Designing a minibinder for a Clostridiales eL8/eL30/eS12/Gadd45 domain protein

The starting design was a helical minibinder of 94 residues with a long acidic stretch at its N-terminus. It had no well-defined position on its target, a ribosomal protein eL8/eL30/eS12/Gadd45 domain-containing protein from a Clostridiales bacterium. All structures and binding effects described here were inferred by computation, and none was observed in an experiment.

Target sequence: MEKQTENSRLLLTLGLAARAGALIYGTDMVCAALRRAKGAPLLVIEASDTSANTRKKLTDKCRHYKVRHIVVPHSMAALGRALGKGALAAVGIVDREFCRAVEKQLDGWRDSDEG

Starting binder sequence: EEEEEEEDDDDDDRLTRRFIAAFFAALAEVLLDNPEAIKNERKLDRIMERFEDRFLARIQSLRPNVDPARRREKFRRARQRVKRYIREALREER

Predicted structure:
């Protein structure tokens, strides 16, 4: 039996977010959505095996718009498979409750300062 | 004034989507706290039904004059999508 349950829980949570209609898929769509006044991503998740150029682009955009950006230990293929898509470099979460659920799994990164 | 009615319809659709998302987020938190609950279909069904009833009741109290049948159907479809996803995720863990 594989003992990867905790990492699988993150992918399960993202899959639930996908089925709730709470995700934006793909680097280009996420970057475009970061500009929105309404419905912008509140959290950006990036796969582990993206290119350096993609990583820098998302990092710079998320810093500019003050949106949290997390690189997770899952490949583009794993992220896409969990979400019912082809390989995905990034997703944006547009729902505050799903952002909170994901952040709780990522252990100690956030004590709620959402003011 | 007709544009305000379209905004009311948009508001109702957005409210329903937000509560469906909250429903799924609550499920995610329960599954995080109780990782074995995902494997017990009866327990999972009971949890989903409780959350669905609670969120539909809140939407009804916010919009008491709107027919709940459409919201209830949207929740039912969303619930079916979640159950299918969870079953598929359990099969792939082997």
């Amino acid at each position: 039996m594989e003992k990867q349950t905790e990492n699988s829980r993150l992918l399960l949570t993202l899959g639930l977010a996908a089925r709730a209609g709470a995700l934006i898929y793909g680097t280009d769509m996420v970057c475009a959505a970061l500009r929105r006044a309404k419905g912008a991503p509140l959290l950006v998740i990036e796969a582990s095996d993206t290119s350096a150029n993609t990583r820098k682009k998302l990092t710079d955009k998320c810093r500019h718009y003050k949106v949290r950006h997390i690189v997770v230990p899952h490949s583009m293929a794993a992220l896409g498979r969990a979400l019912g898509k082809g390989a995905l470099a990034a997703v944006g979460i547009v729902d505050r409750e799903f952002c909170r659920a994901v952040e709780k799994q990522l252990d100690g990164w956030r004590d709620s300062d959402e003011g | 004034e007709e544009e305000e009615e379209e905004e009311d319809d948009d508001d109702d659709d957005r409210l329903t989507r937000r509560f469906i998302a909250a429903f799924f987020a609550a499920l995610a938190e329960v599954l995080l706290d109780n990782p074995e609950a995902i494997k017990n279909e009866r327990k999972l069904d009971r949890i989903m039904e409780r959350f669905e009833d609670r969120f539909l009741a809140r939407i009804q109290s916010l919009r008491p004059n709107v027919d709940p049948a459409r919201r209830r159907e949207k929740f039912r479809r969303a619930r079916q999508r979640v159950k299918r996803y969870i079953r598929e995720a359990l099969r792939e863990e082997r």

Every mutation was made in the binder, and each variant was built on and compared with the current lead, initially the starting design.

Variant 1. With Arg14→Lys and Phe24→His, both in the first helix, predicted binding was reduced. The first mutation kept a positive charge, while the second replaced a hydrophobic ring with a smaller, more polar one. Neither design docked reliably, so contacts could not explain the drop or assign it to either mutation.

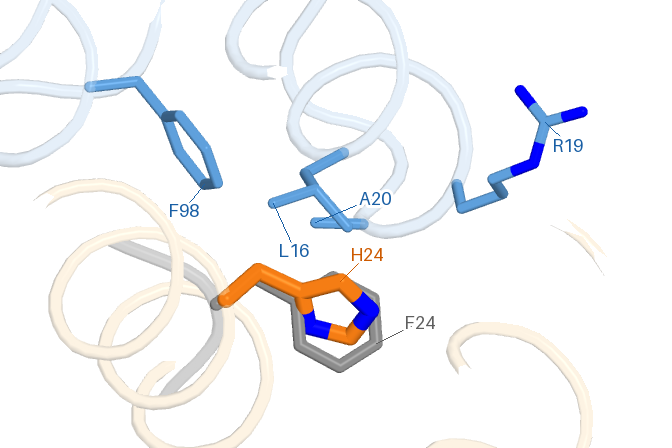
Phe24→His beside target Leu16, Arg19, Ala20 and Phe98, with the old side chain in gray, the new one in orange and target residues in blue. In every panel, a dashed line is a polar contact in that particular model; the discussion ignores those that don't recur across predictions.

Variant 2. Ala25→Val ranked worse than the starting design. It added a branched side chain to the first helix, but the binder's placement remained uncertain and the cause could not be traced.

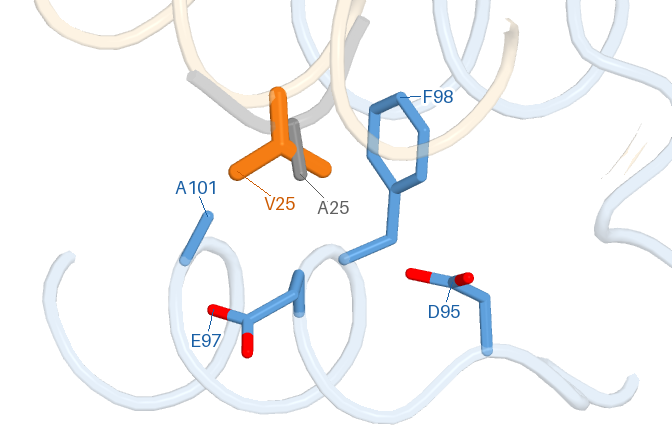
Ala25→Val with target Asp95, Glu97, Phe98 and Ala101.

Variant 3. Asp10→Glu left predicted binding essentially unchanged. It lengthened one side chain in the acidic stretch while keeping its charge, and the binder still had no settled position. The starting design remained the current lead.

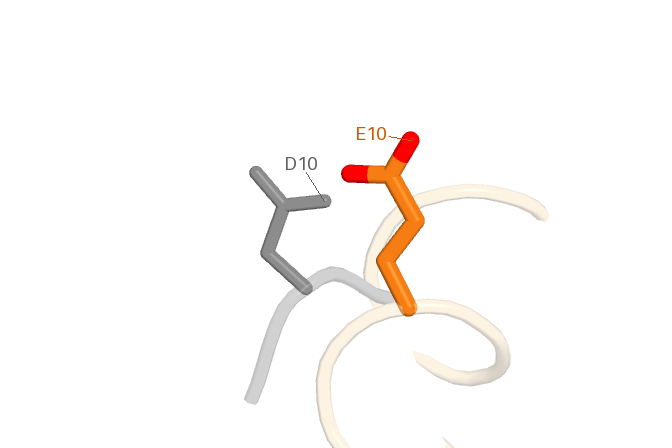
Asp10→Glu, with the old binder laid onto the new pose and no target residue near enough to draw.

Variant 4. Computed binding went down with Ala21→Tyr. This put a large aromatic side chain on the first helix, and again there was no dependable interface from which to read a reason.

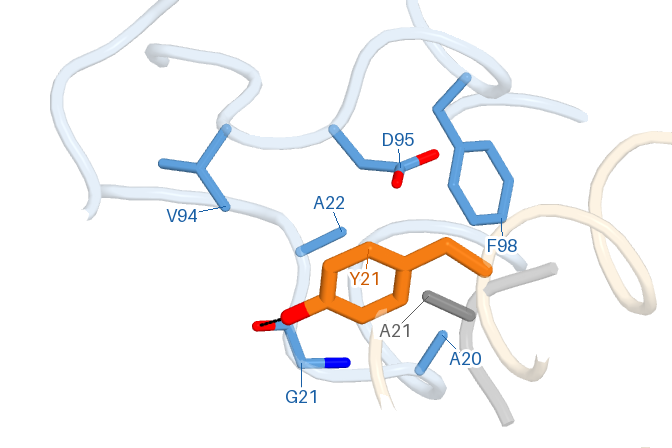
Ala21→Tyr among target Ala20, Gly21, Ala22, Val94, Asp95 and Phe98.

Variant 5. Ala21→Val greatly improved predicted binding. The binder now took up a defined position, with Val21 resting against the target's loop residue Asp95 and helical Phe98. Valine probably filled a small space that alanine left open and tyrosine overfilled. This variant became the current lead.

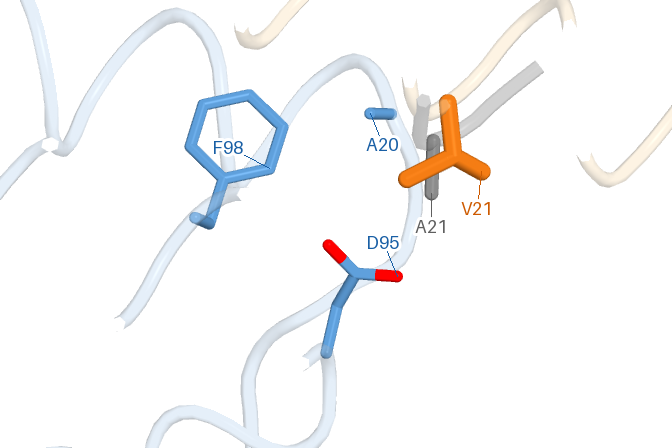
Ala21→Val with target Ala20, Asp95 and Phe98.

Variant 6. Ala78→Lys, in the fourth helix, scored far below the current lead. Ala78 had made no consistent contact with the target, yet the defined pose disappeared, so interface contacts did not explain the result. A long, charged side chain may have disturbed the packing of the binder's own helices.

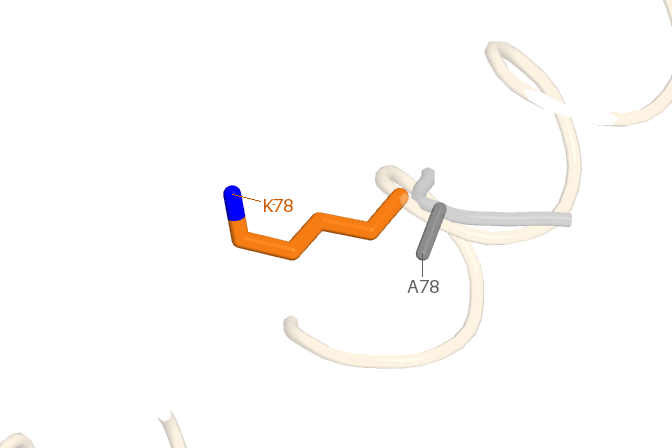
Ala78→Lys, with the variant laid onto the earlier design's pose and no target residue near enough to draw.

Variant 7. Val82→Phe together with Tyr85→Val sharply reduced predicted binding. In the fourth helix, Val82 had touched target Leu16, and the Tyr85 ring had lain across target Leu12, Gly15, Leu16 and Arg19. With large and small side chains exchanged, the binder no longer docked reliably. Crowding at position 82, lost coverage at position 85, or both could have been responsible.

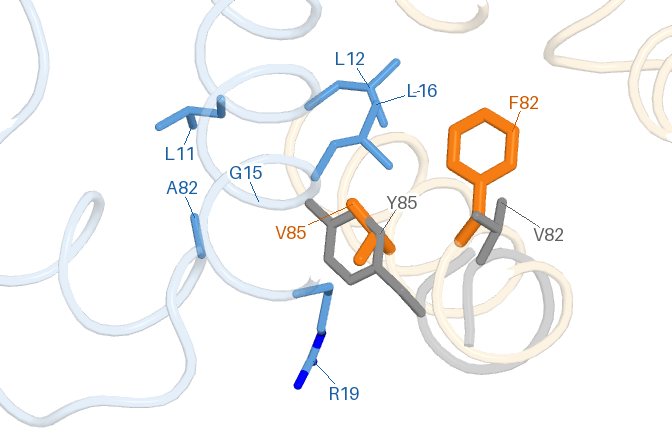
Val82→Phe and Tyr85→Val with target Leu12, Gly15, Leu16 and Arg19.

Variant 8. Glu29→Gln ranked about level with the current lead. Glu29, in the first helix, had lain against target Lys104 and formed a salt bridge with it, whereas neutral glutamine only grazed target Ala101 and Lys104. The salt bridge apparently contributed little, as is common for charge pairs exposed to water. The mutation was not kept.

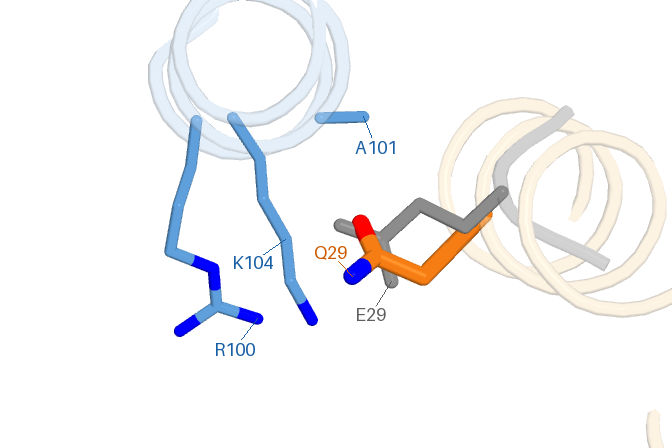
Glu29→Gln with target Arg100, Ala101 and Lys104.

Variant 9. Computed binding fell steeply with Ala25→Gly. The alanine methyl had sat against target Glu97 and Phe98, and without it the binder's position became uncertain. Glycine both removes that contact and favors a helix less, and either effect could have mattered.

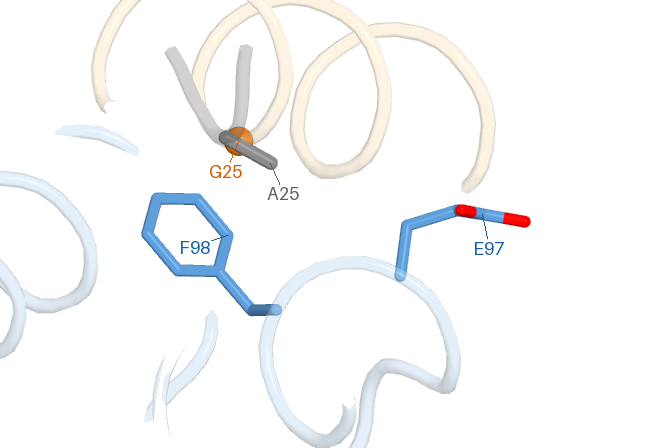
Ala25→Gly with target Glu97 and Phe98.

Variant 10. The pair Ala25→Lys and Ala28→Gly ranked far worse. Ala25 had fitted against target Glu97 and Phe98, while Ala28 had lightly touched target Thr13, Leu16 and Phe98. No reliable pose survived, even though lysine could in principle pair with the target's Glu97. Its bulk or a loosening of the helix by glycine may have been to blame, but the two were not separated.

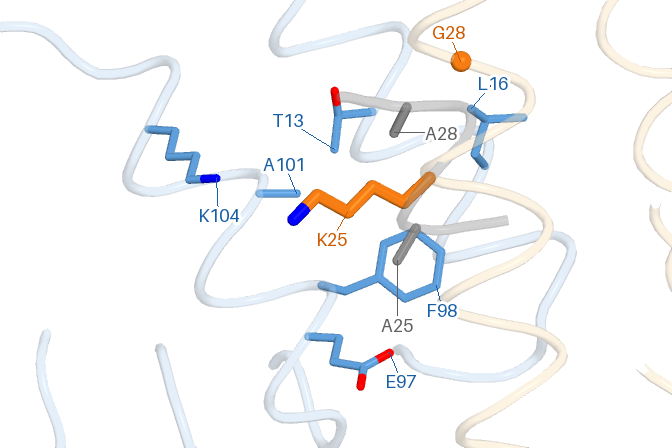
Ala25→Lys and Ala28→Gly with target Thr13, Leu16, Glu97, Phe98 and Ala101.

Variant 11. Leu31→His caused a large drop in predicted binding. Leu31, in the first helix, had only brushed target Leu12 and Leu16, yet histidine left the binder without a settled position. A polar ring may have suited these hydrophobic surroundings poorly, or leucine may have been supporting the binder's own fold.

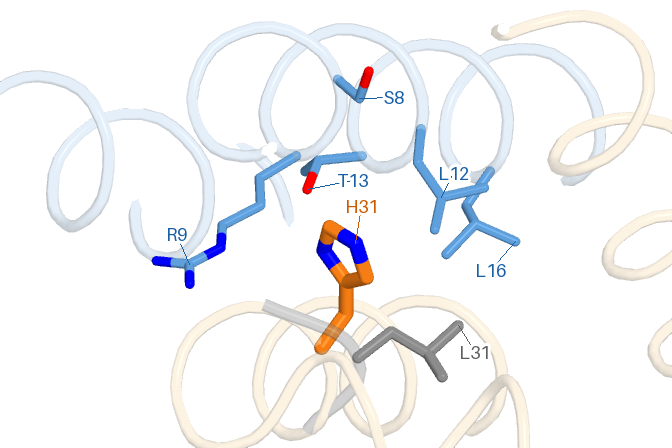
Leu31→His with target Arg9, Leu12, Thr13 and Leu16.

Variant 12. With Leu32→Phe and Tyr85→Phe, computed binding went up. Phe32 kept leucine's contacts with target Arg9 and Gln105 and added a backbone hydrogen bond to that arginine. Phe85 covered the same target residues as tyrosine had, Leu12, Gly15, Leu16 and Arg19, suggesting that the hydroxyl was dispensable. The salt bridge from binder Glu29 to target Lys104 was lost. Neither mutation could be credited alone, and both were carried forward in the current lead.

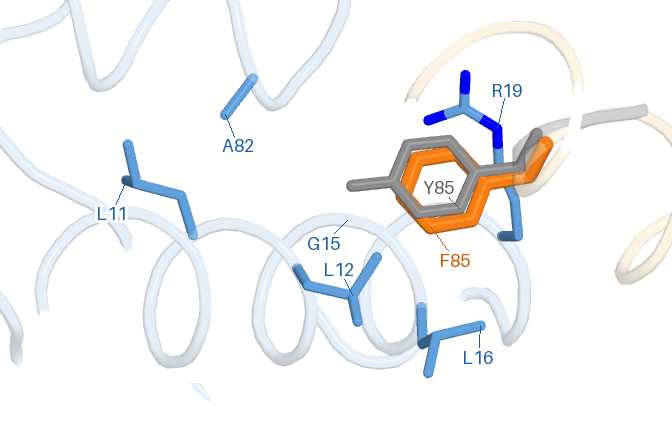
Tyr85→Phe with target Leu12, Gly15, Leu16 and Arg19.

Variant 13. Ala25→Leu scored far below the current lead. Alanine's close contact with target Glu97 and Phe98 gave way to an uncertain pose. Taken with the valine and glycine results, this suggested a tight spot that wanted a methyl group and had room for little more.

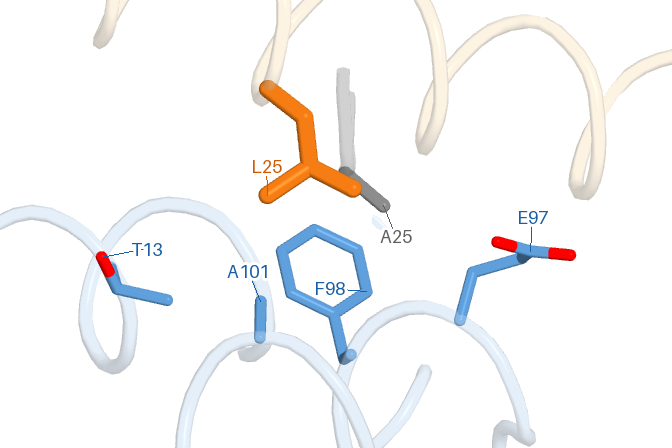
Ala25→Leu with target Thr13, Glu97, Phe98 and Ala101.

Variant 14. Predicted binding was much reduced by Val21→Tyr combined with Phe24→His. Val21 had met target Asp95 and Phe98, and Phe24 had nestled among target Leu16, Arg19, Ala20 and Phe98. The variant changed both hydrophobic contacts and no longer docked reliably. Tyrosine at position 21 had already fared poorly alone, so the cost of histidine remained unknown.

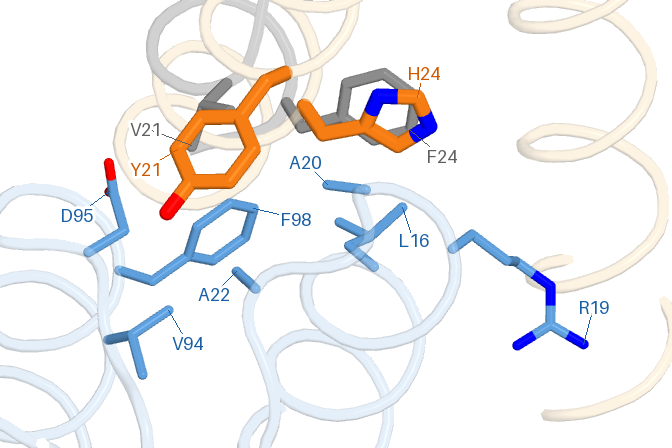
Val21→Tyr and Phe24→His with target Leu16, Arg19, Ala20, Asp95 and Phe98.

Variant 15. Ala89→Val, in the fourth helix, ranked better. Like alanine, valine made only glancing contact with target Leu12, and the contact changes lay elsewhere. Binder Arg81 gained a hydrogen bond to the backbone of target Arg19, while binder Ile38 lost its contact with target Leu12. The benefit may therefore have come from a small shift in how the helices sat. This variant became the current lead.

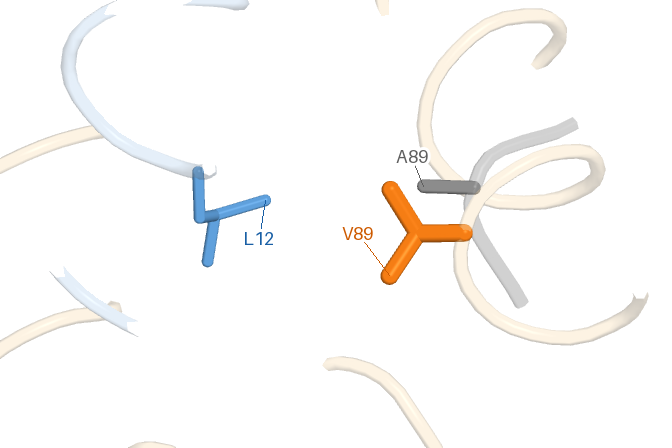
Ala89→Val with target Leu12.

Variant 16. Arg17→Gln made no appreciable difference to computed binding. Arg17, in the first helix, had no lasting target contact, and glutamine just reached target Ala20. Binder Ile38 also regained its contact with target Leu12, without a clear benefit. The mutation was not kept.

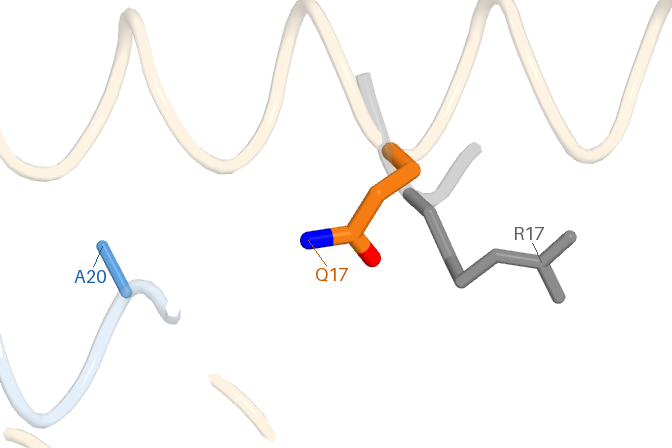
Arg17→Gln with target Ala20.

The best design overall was variant 15, carrying Ala21→Val, Leu32→Phe, Tyr85→Phe and Ala89→Val. It ranked far above the starting design and had a confidently predicted interface.

Final binder sequence: EEEEEEEDDDDDDRLTRRFIVAFFAALAEVLFDNPEAIKNERKLDRIMERFEDRFLARIQSLRPNVDPARRREKFRRARQRVKRFIREVLREER

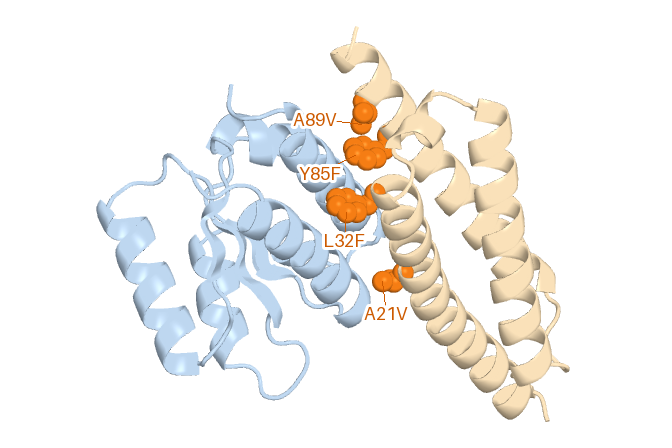
The final complex, with the target in pale blue, the binder in pale orange and the side chains that differ from the start as orange spheres.

The predictions favored a mostly hydrophobic binder face covering target Leu12, Leu16 and Phe98. On the first helix, they favored compact, branched valine at position 21 against target Asp95 and Phe98, and alanine at position 25 against target Glu97 and Phe98. Between them, aromatic Phe24 bridged target Leu16 and Phe98. Further along, binder Leu31 met target Leu12, Phe32 met target Arg9 and Gln105, and Pro35 in the second helix also lay against target Arg9.

On the fourth helix, the favored arrangement had Val82 against target Leu16, an aromatic ring at position 85 across target Leu12, Gly15, Leu16 and Arg19, and valine at position 89. The modelled hydrogen bonds ran from binder Phe32 and Arg81 to the target's Arg9 and Arg19, respectively, while the salt bridge to target Lys104 appeared optional.

The predictions argued against tyrosine at binder position 21, glycine or larger side chains at 25, histidine at 31 and lysine at 78. Histidine at 24, glycine at 28 and the exchange of sizes at 82 and 85 also warranted caution, although each change was tested only alongside another.